# Nanobody design against a Gemmatimonadaceae toxin

The target is a toxin from a Gemmatimonadaceae bacterium, possibly a single domain of the full protein. The binding site combines a helical surface, where acidic and hydrophobic side chains lie close together, with a strand near the N-terminus. All structures and binding outcomes described here come from computation, not measurement.

Target sequence: MLLTYVLSSVARDDLLSIWAFTADRWDEDQADVYIDAIIVRFAWLTRNAGLWHERSELGDGIHSYPEESHVIIFRAVDAKLQIIRVPHASMDLDQHVP

Starting nanobody: DVQLVESGGGSVQAGGSLRLSCAASGRTSKLKVMAWFRQAPGKEREFVVAIFLSGGITSYADSVKGRFTISVDNAKDTVYLQMNSLKPEDTAVYYCAATRWSTTSEDLMRYWGLGTQVTVSS

Predicted starting complex, target first:
Amino acid sequence: MLLTYVLSSVARDDLLSIWAFTADRWDEDQADVYIDAIIVRFAWLTRNAGLWHERSELGDGIHSYPEESHVIIFRAVDAKLQIIRVPHASMDLDQHVP
Amino acid sequence: DVQLVESGGGSVQAGGSLRLSCAASGRTSKLKVMAWFRQAPGKEREFVVAIFLSGGITSYADSVKGRFTISVDNAKDTVYLQMNSLKPEDTAVYYCAATRWSTTSEDLMRYWGLGTQVTVSS
Repeated sequence: MLLTYVLSSVARDDLLSIWAFTADRWDEDQADVYIDAIIVRFAWLTRNAGLWHERSELGDGIHSYPEESHVIIFRAVDAKLQIIRVPHASMDLDQHVP
Repeated sequence: DVQLVESGGGSVQAGGSLRLSCAASGRTSKLKVMAWFRQAPGKEREFVVAIFLSGGITSYADSVKGRFTISVDNAKDTVYLQMNSLKPEDTAVYYCAATRWSTTSEDLMRYWGLGTQVTVSS
């Protein structure tokens, strides 16, 4: 079954913040490579529903998938993959300050 | 950084053809996708077509499949939109867009042209 993806406004803002942080710390080319890997993963997730990680503790129908140092938080709604958030893995997996 | 300039818009009778061009200049070597969007008066902007510059993979909106064809001239950093069998419903401002990321999503297009008007009369 073919799904498309859509981003929430918060998820888009997450991507822009990740880009800005990465570009400031390293450079724009590395930031583009990093963001592109996350975006390519969105498309990959639409084709690989059997590999999603259920996260029912985060909400009904919520799933996750890691990419680099971030975690993609998403759900499927009516044949679309809704990208909800893209938090840093340490914040998503650890409630303590790293 | 990157500038996009559309050209080729105009007026045509239904059933006619037009060819739009979008010339990219500046730091174009990192662009991955170039696309066309359109906006009719009083409507939201909608996706028309995109081309992934590496490999040449294309994606078309259902409403234009078989009538519109996108192509690219990498030597000039220019994409073309051949629009055949034009309908009054195709009347809109056509915008060229581009991004450095592997996506056709409007929200993730980084660079936009100012648009070119296409008018199709019945």

Numbering runs sequentially along each chain, without an antibody numbering scheme. Every mutation is in the binder, and each variant is compared with the parent sequence, the best design up to that point.

The starting nanobody engages mainly through CDR3. Its Trp101 rests against target Trp19, Ile35 and Ile39, and its Leu108 against target Leu7 and Ile39. Binder Arg100 forms salt bridges with target Glu28 and Asp32, while Arg27 and Lys32 in CDR1 pair with target Glu28 and Asp36, respectively.

## 1. Position 101

Mutating tryptophan 101 to valine in CDR3 is predicted to weaken binding. Valine still touches target Ile35 and Ile39, but loses the packing against Trp19 and the hydrogen bond to Asp32. The pose shifts, and new salt bridges elsewhere do not compensate. The indole's reach and its NH donor probably both matter. The parent sequence stays.

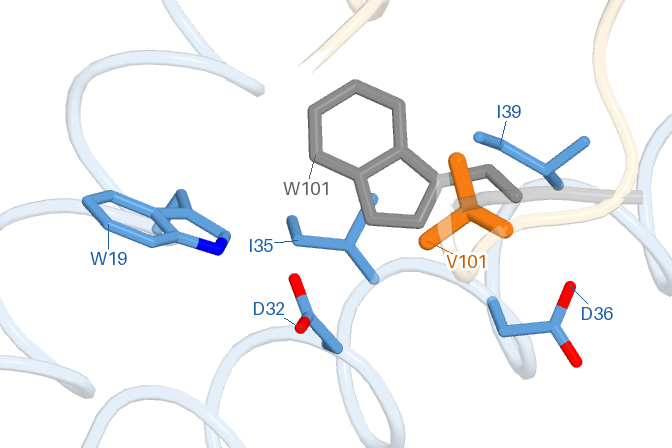
Tryptophan 101 to valine near target Trp19, Asp32, Ile35 and Ile39, with the old side chain in gray, the new one in orange and target residues in blue. Dashes in these pictures mark polar contacts in a single prediction; only those that persist from model to model count as bonds in the text.

## 2. Position 108

With leucine 108 changed to phenylalanine in CDR3, the modelled interaction gets stronger. The ring keeps contact with target Leu7 and trades Ile39 for Arg12 and Leu15. Binder Arg27 gains a salt bridge to target Asp29, although several other polar contacts disappear. In this setting, the larger side chain may fill the hydrophobic patch better. This variant becomes the parent sequence.

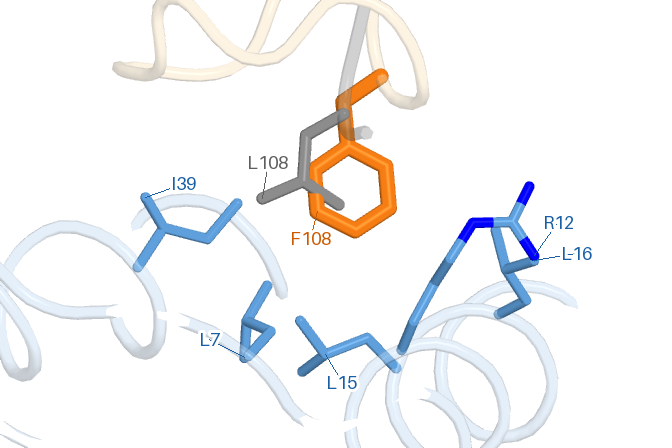
Leucine 108 to phenylalanine among target Leu7, Arg12, Leu15 and Ile39.

## 3. Positions 102, 105 and 108

This variant combines serine 102 to threonine, serine 105 to lysine and phenylalanine 108 to leucine, all in CDR3. It ranks higher.

Thr102 preserves the hydrogen bonds to target Asp36 and adds packing against Val40, plausibly through its extra methyl group. Where Ser105 had no lasting contact, the longer lysine lies against target Tyr5 and hydrogen-bonds to its backbone and to Thr4. Leu108 returns to target Leu7 and Ile39, and binder Thr103 recovers its hydrogen bond to target Tyr5. The gain cannot be assigned to any one mutation, and all three carry forward.

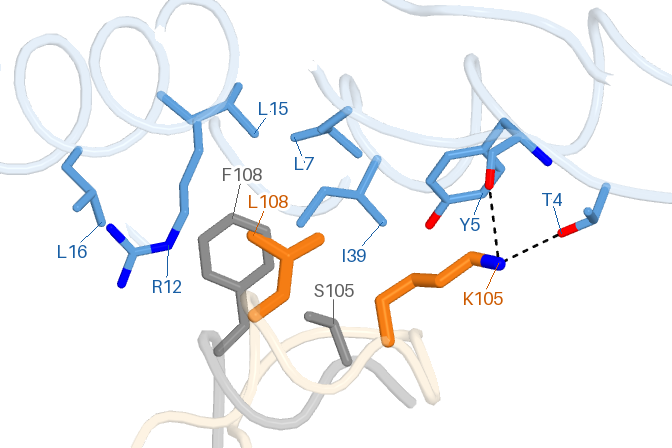
Phenylalanine 108 to leucine and serine 105 to lysine, with target Thr4, Tyr5, Leu7 and Ile39.

## 4. Position 107

Changing aspartate 107 to serine in CDR3 leaves predicted binding about the same. Packing against target Arg12 is lost, but the hydrogen bond from the binder's backbone remains, suggesting that the acidic side chain adds little. The parent sequence keeps its aspartate.

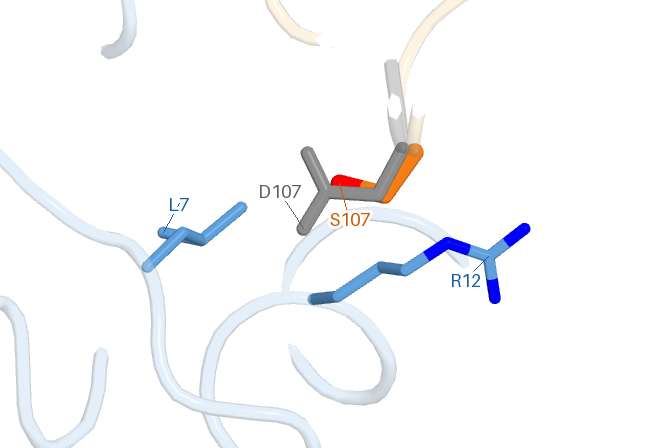
Aspartate 107 to serine beside target Leu7 and Arg12.

## 5. Positions 103, 105 and 110

Threonine 103 to glutamate, lysine 105 to methionine and arginine 110 to valine together make the variant rank far lower. No reliable pose emerges, so new contacts cannot be read. In the parent, Thr103 and Lys105 hold the target strand, while Arg110 touches target Trp19 and pairs with Asp32. Removing positive charges and adding a negative one may be costly against this acidic site. None is kept.

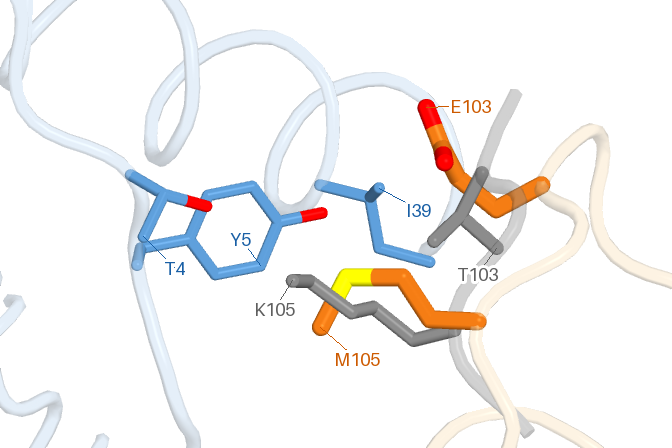
Lysine 105 to methionine and threonine 103 to glutamate, with target Thr4, Tyr5 and Ile39.

## 6. Positions 101, 102 and 103

The mutations are tryptophan 101 to glutamate, threonine 102 to arginine and threonine 103 to lysine. Predicted binding weakens sharply, and the model cannot place the nanobody with confidence. Glutamate would bring a negative charge to a hydrophobic patch flanked by target Asp32 and Asp36. Long basic side chains may also fit poorly where the threonines make close hydrogen bonds. The parent is unchanged.

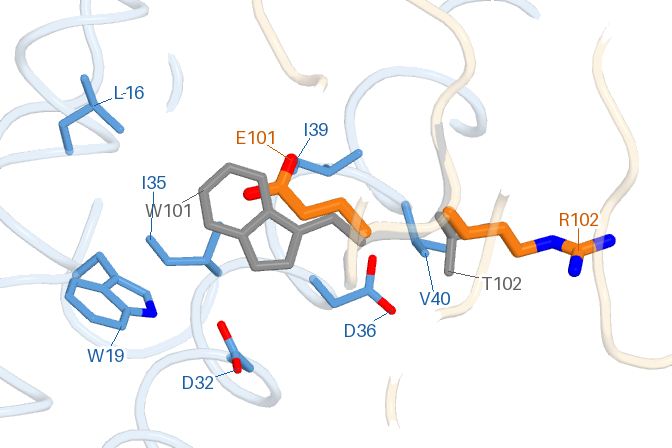
Tryptophan 101 to glutamate and threonine 102 to arginine, laid onto the parent's pose near target Trp19, Asp32, Asp36 and Val40.

## 7. Positions 30, 101 and 105

Lysine 30 to serine in CDR1 accompanies tryptophan 101 to phenylalanine and lysine 105 to alanine. The variant underperforms heavily in silico. Like valine, phenylalanine misses target Trp19 and cannot hydrogen-bond to Asp32. Ala105 still touches target Tyr5 but loses lysine's hydrogen bonds, and binder Arg100 no longer pairs with target Asp29. Lys30 only grazed Asp29, so the CDR3 losses seem the likelier cause. The mutations are dropped.

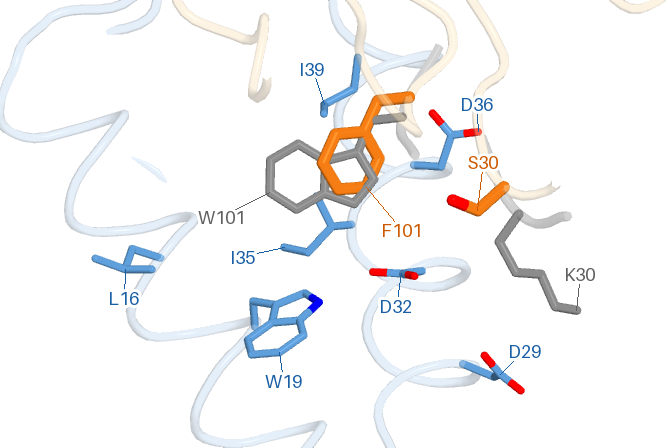
Tryptophan 101 to phenylalanine and lysine 30 to serine, with target Trp19, Asp29, Asp32 and Ile35.

## 8. Positions 101, 105 and 107

With tryptophan 101 to leucine, lysine 105 to aspartate and aspartate 107 to alanine, the modelled interaction gets weaker. Leucine also lacks the indole's contact with target Trp19 and its hydrogen bond to Asp32. Asp105 leaves target Thr4 and Tyr5 for a salt bridge with Arg12, which Ala107 only brushes. The new ion pair apparently cannot offset these losses, and the parent stands.

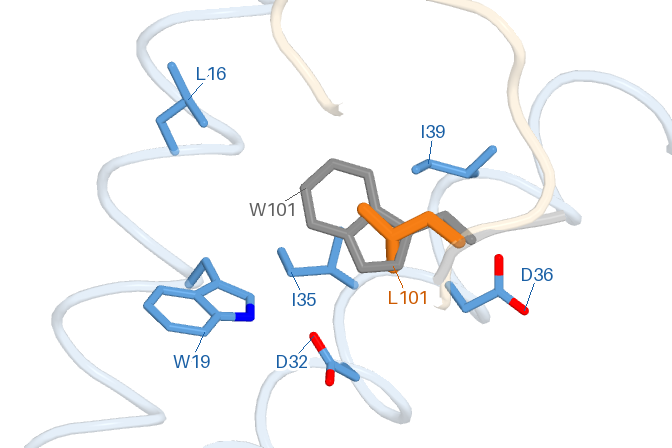
Tryptophan 101 to leucine facing target Trp19, Asp32, Ile35 and Ile39.

## 9. Positions 100, 102 and 103

Arginine 100 to lysine, threonine 102 to tyrosine and threonine 103 to tyrosine are jointly predicted to weaken binding greatly. Lysine retains the charge but not the salt bridges to target Asp29 and Asp32, hinting that arginine's broad guanidinium group matters. Tyr102 holds target Asp36 only through its own backbone and leaves Val40. Tyr103 exchanges a hydrogen bond to target Tyr5 for packing against Tyr5, Leu7 and Ile39. The variant is set aside.

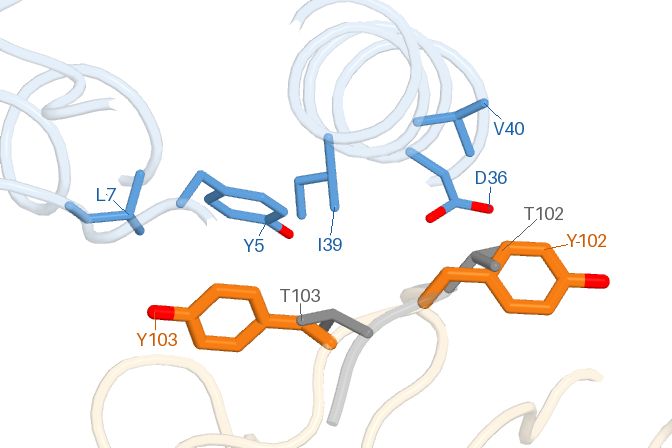
Threonines 102 and 103 to tyrosine, with target Tyr5, Leu7, Asp36, Ile39 and Val40.

## 10. Positions 101, 102 and 110

A variant carrying tryptophan 101 to methionine, threonine 102 to histidine and arginine 110 to isoleucine ranks much lower. Its binding geometry is too uncertain to interpret. The replaced side chains supplied polar contacts to target Asp32 and Asp36 and packing against Trp19, so their combined removal may undo the hold on the helical surface. Nothing carries forward.

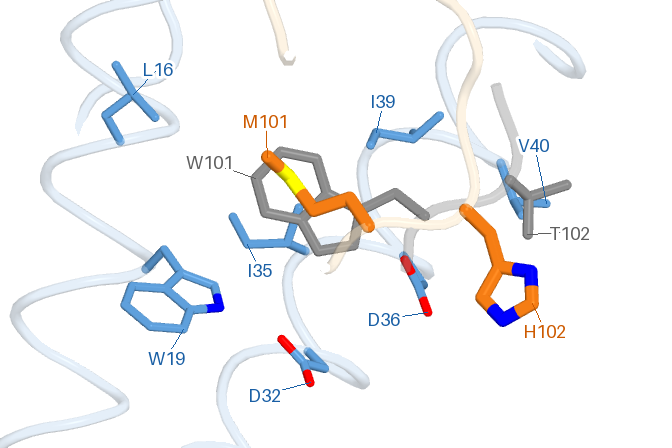
Tryptophan 101 to methionine and threonine 102 to histidine near target Trp19, Asp32, Asp36 and Val40.

## 11. Positions 100, 103 and 108

Combining arginine 100 to asparagine, threonine 103 to isoleucine and leucine 108 to tyrosine weakens the modelled interaction. Neutral Asn100 hydrogen-bonds to target Asp32 but cannot form salt bridges. Ile103 touches target Ile39 yet has no hydroxyl to offer Tyr5. Tyr108 lies against target Arg12 instead of the hydrophobic Leu7 and Ile39. Any of these could contribute, and the parent is retained.

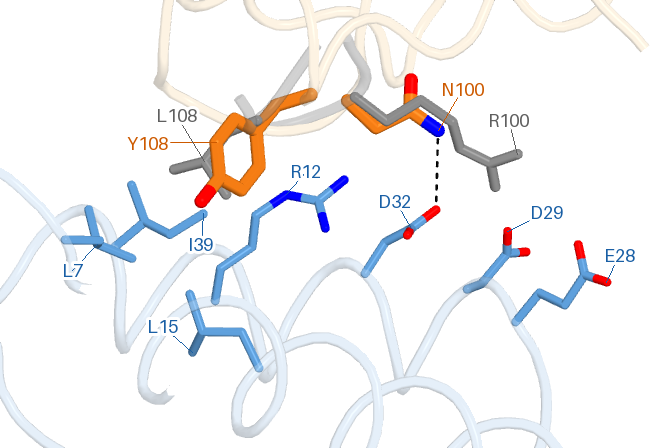
Arginine 100 to asparagine and leucine 108 to tyrosine, with target Leu7, Arg12, Asp29, Asp32 and Ile39.

## 12. Positions 100, 102 and 107

Here arginine 100 goes to threonine, threonine 102 to tyrosine and aspartate 107 to proline. The result underperforms in silico. Thr100 offers target Asp32 a hydrogen bond in place of arginine's salt bridges, and Tyr102 again loses the side-chain bond to Asp36 and the packing against Val40. Proline preserves the contacts with target Arg12, which points toward the other two mutations. A new salt bridge from binder Lys30 to target Asp29 is not enough, and the parent stays.

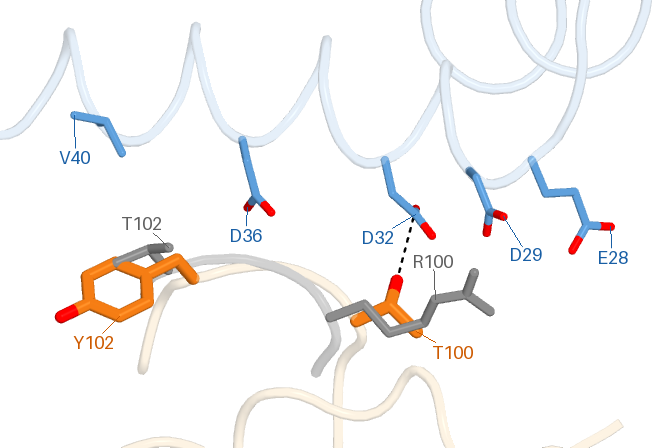
Arginine 100 to threonine and threonine 102 to tyrosine near target Asp29, Asp32, Asp36 and Val40.

## 13. Positions 100, 102 and 107

Arginine 100 to glutamine, threonine 102 to aspartate and aspartate 107 to asparagine yield a variant that ranks lower. Gln100 hydrogen-bonds to target Asp32, but the salt bridges from binder positions 100 and 110 are gone. Asp102 keeps its backbone bond to target Asp36 and still touches Val40, while losing the side-chain bond and probably adding repulsion. Asn107 gains a hydrogen bond to the backbone of target Leu7. None is adopted.

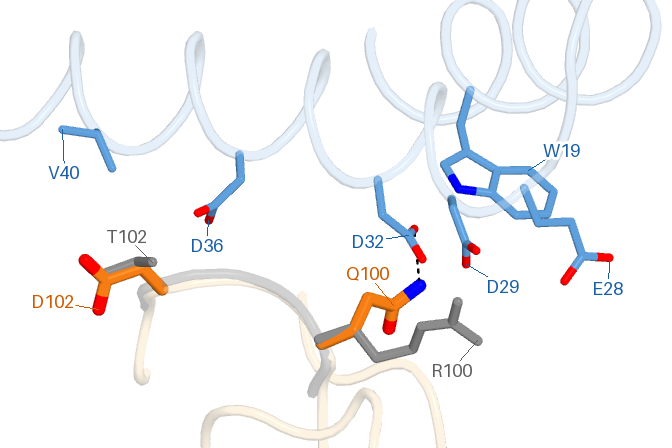
Threonine 102 to aspartate and arginine 100 to glutamine, with target Asp29, Asp32, Asp36 and Val40.

## 14. Position 108

Leucine 108 to phenylalanine, now in the parent containing Thr102 and Lys105, is predicted to weaken binding. The ring contacts target Tyr5, Leu7, Leu15 and Ile39, and binder Asp107 gains a salt bridge to target Arg12. However, binder Trp101 loses target Trp19, and binder Arg100 stops packing against target Asp32.

The same mutation helped in variant 2, so its value depends on the surrounding loop. With positions 102 and 105 making additional contacts, the loop may have less freedom to accommodate a ring. Leucine stays.

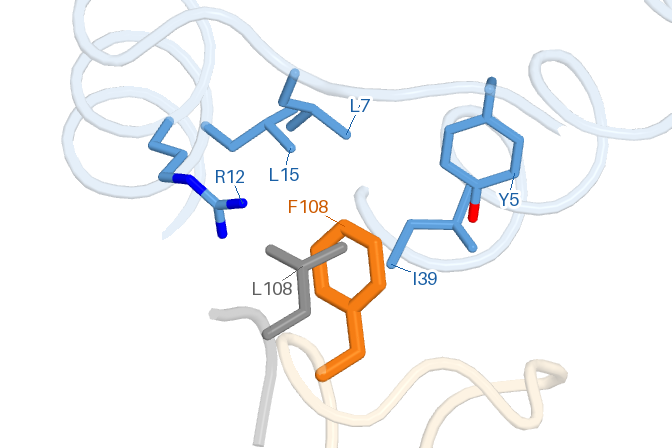
Leucine 108 to phenylalanine among target Tyr5, Leu7, Leu15 and Ile39.

## 15. Positions 100, 102 and 108

After arginine 100 to tyrosine, threonine 102 to aspartate and leucine 108 to methionine, the modelled interaction gets far weaker. No dependable pose is found. Losing the arginine that pairs with target Asp29 and Asp32 while placing an acid beside Asp36 is a plausible cause, and methionine's effect cannot be separated. The parent remains.

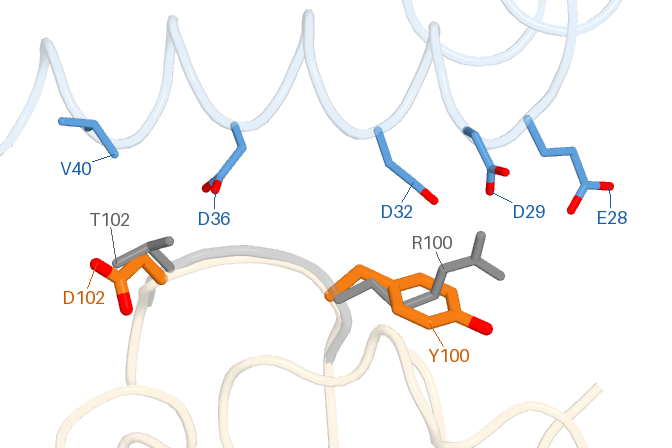
Threonine 102 to aspartate and arginine 100 to tyrosine, laid onto the parent's pose near target Asp29, Asp32 and Asp36.

## 16. Positions 32, 103 and 107

Lysine 32 to threonine in CDR1, with threonine 103 to arginine and aspartate 107 to serine, underperforms by a wide margin in silico. The complex has no trustworthy geometry. Ser107 alone was neutral, so suspicion falls on removing the lysine that pairs with target Asp36, or on putting a bulky arginine beside target Tyr5. The variant is discarded.

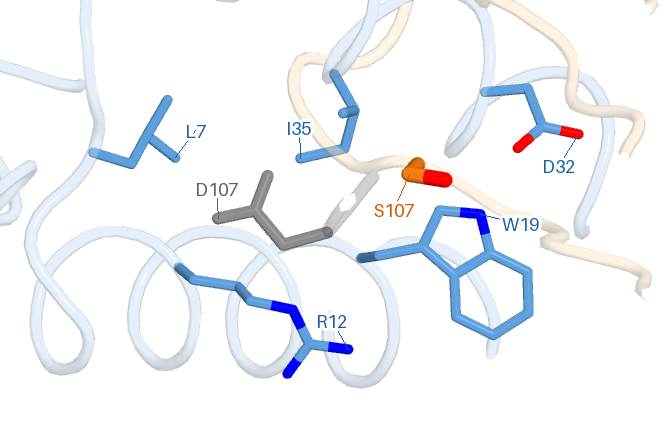
Aspartate 107 to serine, laid onto the parent's pose near target Leu7 and Arg12.

## 17. Positions 57, 104 and 107

Isoleucine 57 to alanine in CDR2, with threonine 104 to aspartate and aspartate 107 to serine in CDR3, is predicted to strengthen binding. Positions 57 and 104 make no persistent target contact before or after. Ser107 keeps the backbone hydrogen bond to target Arg12, and binder Arg27 loses its salt bridge to target Glu28. These contacts do not explain the gain. Since Ser107 alone was neutral, the other mutations or the combination may act indirectly. All three are kept.

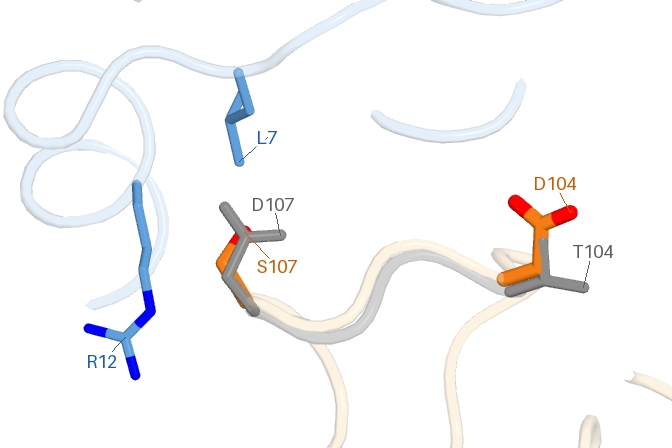
Aspartate 107 to serine and threonine 104 to aspartate, with target Leu7 and Arg12.

## The final design

Variant 17 is the best overall. It ranks far higher than the starting nanobody and has a confidently predicted interface. It differs from the start by isoleucine 57 to alanine, serine 102 to threonine, threonine 104 to aspartate, serine 105 to lysine and aspartate 107 to serine.

Final sequence: DVQLVESGGGSVQAGGSLRLSCAASGRTSKLKVMAWFRQAPGKEREFVVAIFLSGGATSYADSVKGRFTISVDNAKDTVYLQMNSLKPEDTAVYYCAATRWTTDKESLMRYWGLGTQVTVSS

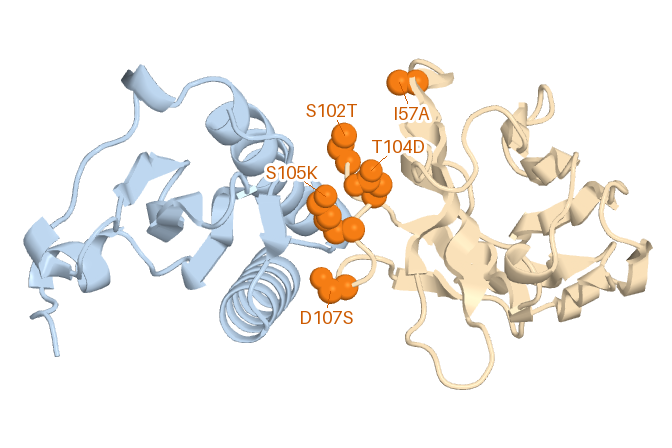
The final complex, with the target in pale blue, the binder in pale orange and side chains that differ from the start as orange spheres.

## What the target wants from a binder

The predictions favor tryptophan at binder position 101, spanning target Trp19, Ile35 and Ile39 while hydrogen-bonding to Asp32. Around it, they favor basic residues facing the acidic helix: Arg100 for target Asp29 and Asp32, Arg110 for Asp32, and Lys32 for Asp36. Small hydroxyl-bearing side chains suit positions 102 and 103, where threonines bond to target Asp36 and Tyr5 and pack against Val40 and Ile39. Lys105 extends the interface along the target strand at Thr4 and Tyr5.

Position 108 favors a hydrophobic residue against target Leu7, with leucine preferred over phenylalanine once Thr102 and Lys105 are present. Position 107 appears more tolerant, since it holds target Arg12 through its backbone.

The models argue against shrinking Trp101, removing the basic residues that pair with the target's aspartates, or putting bulky or charged side chains at 102 and 103. Only positions 101, 107 and 108 are tested singly, so the other preferences are inferred from combined mutations.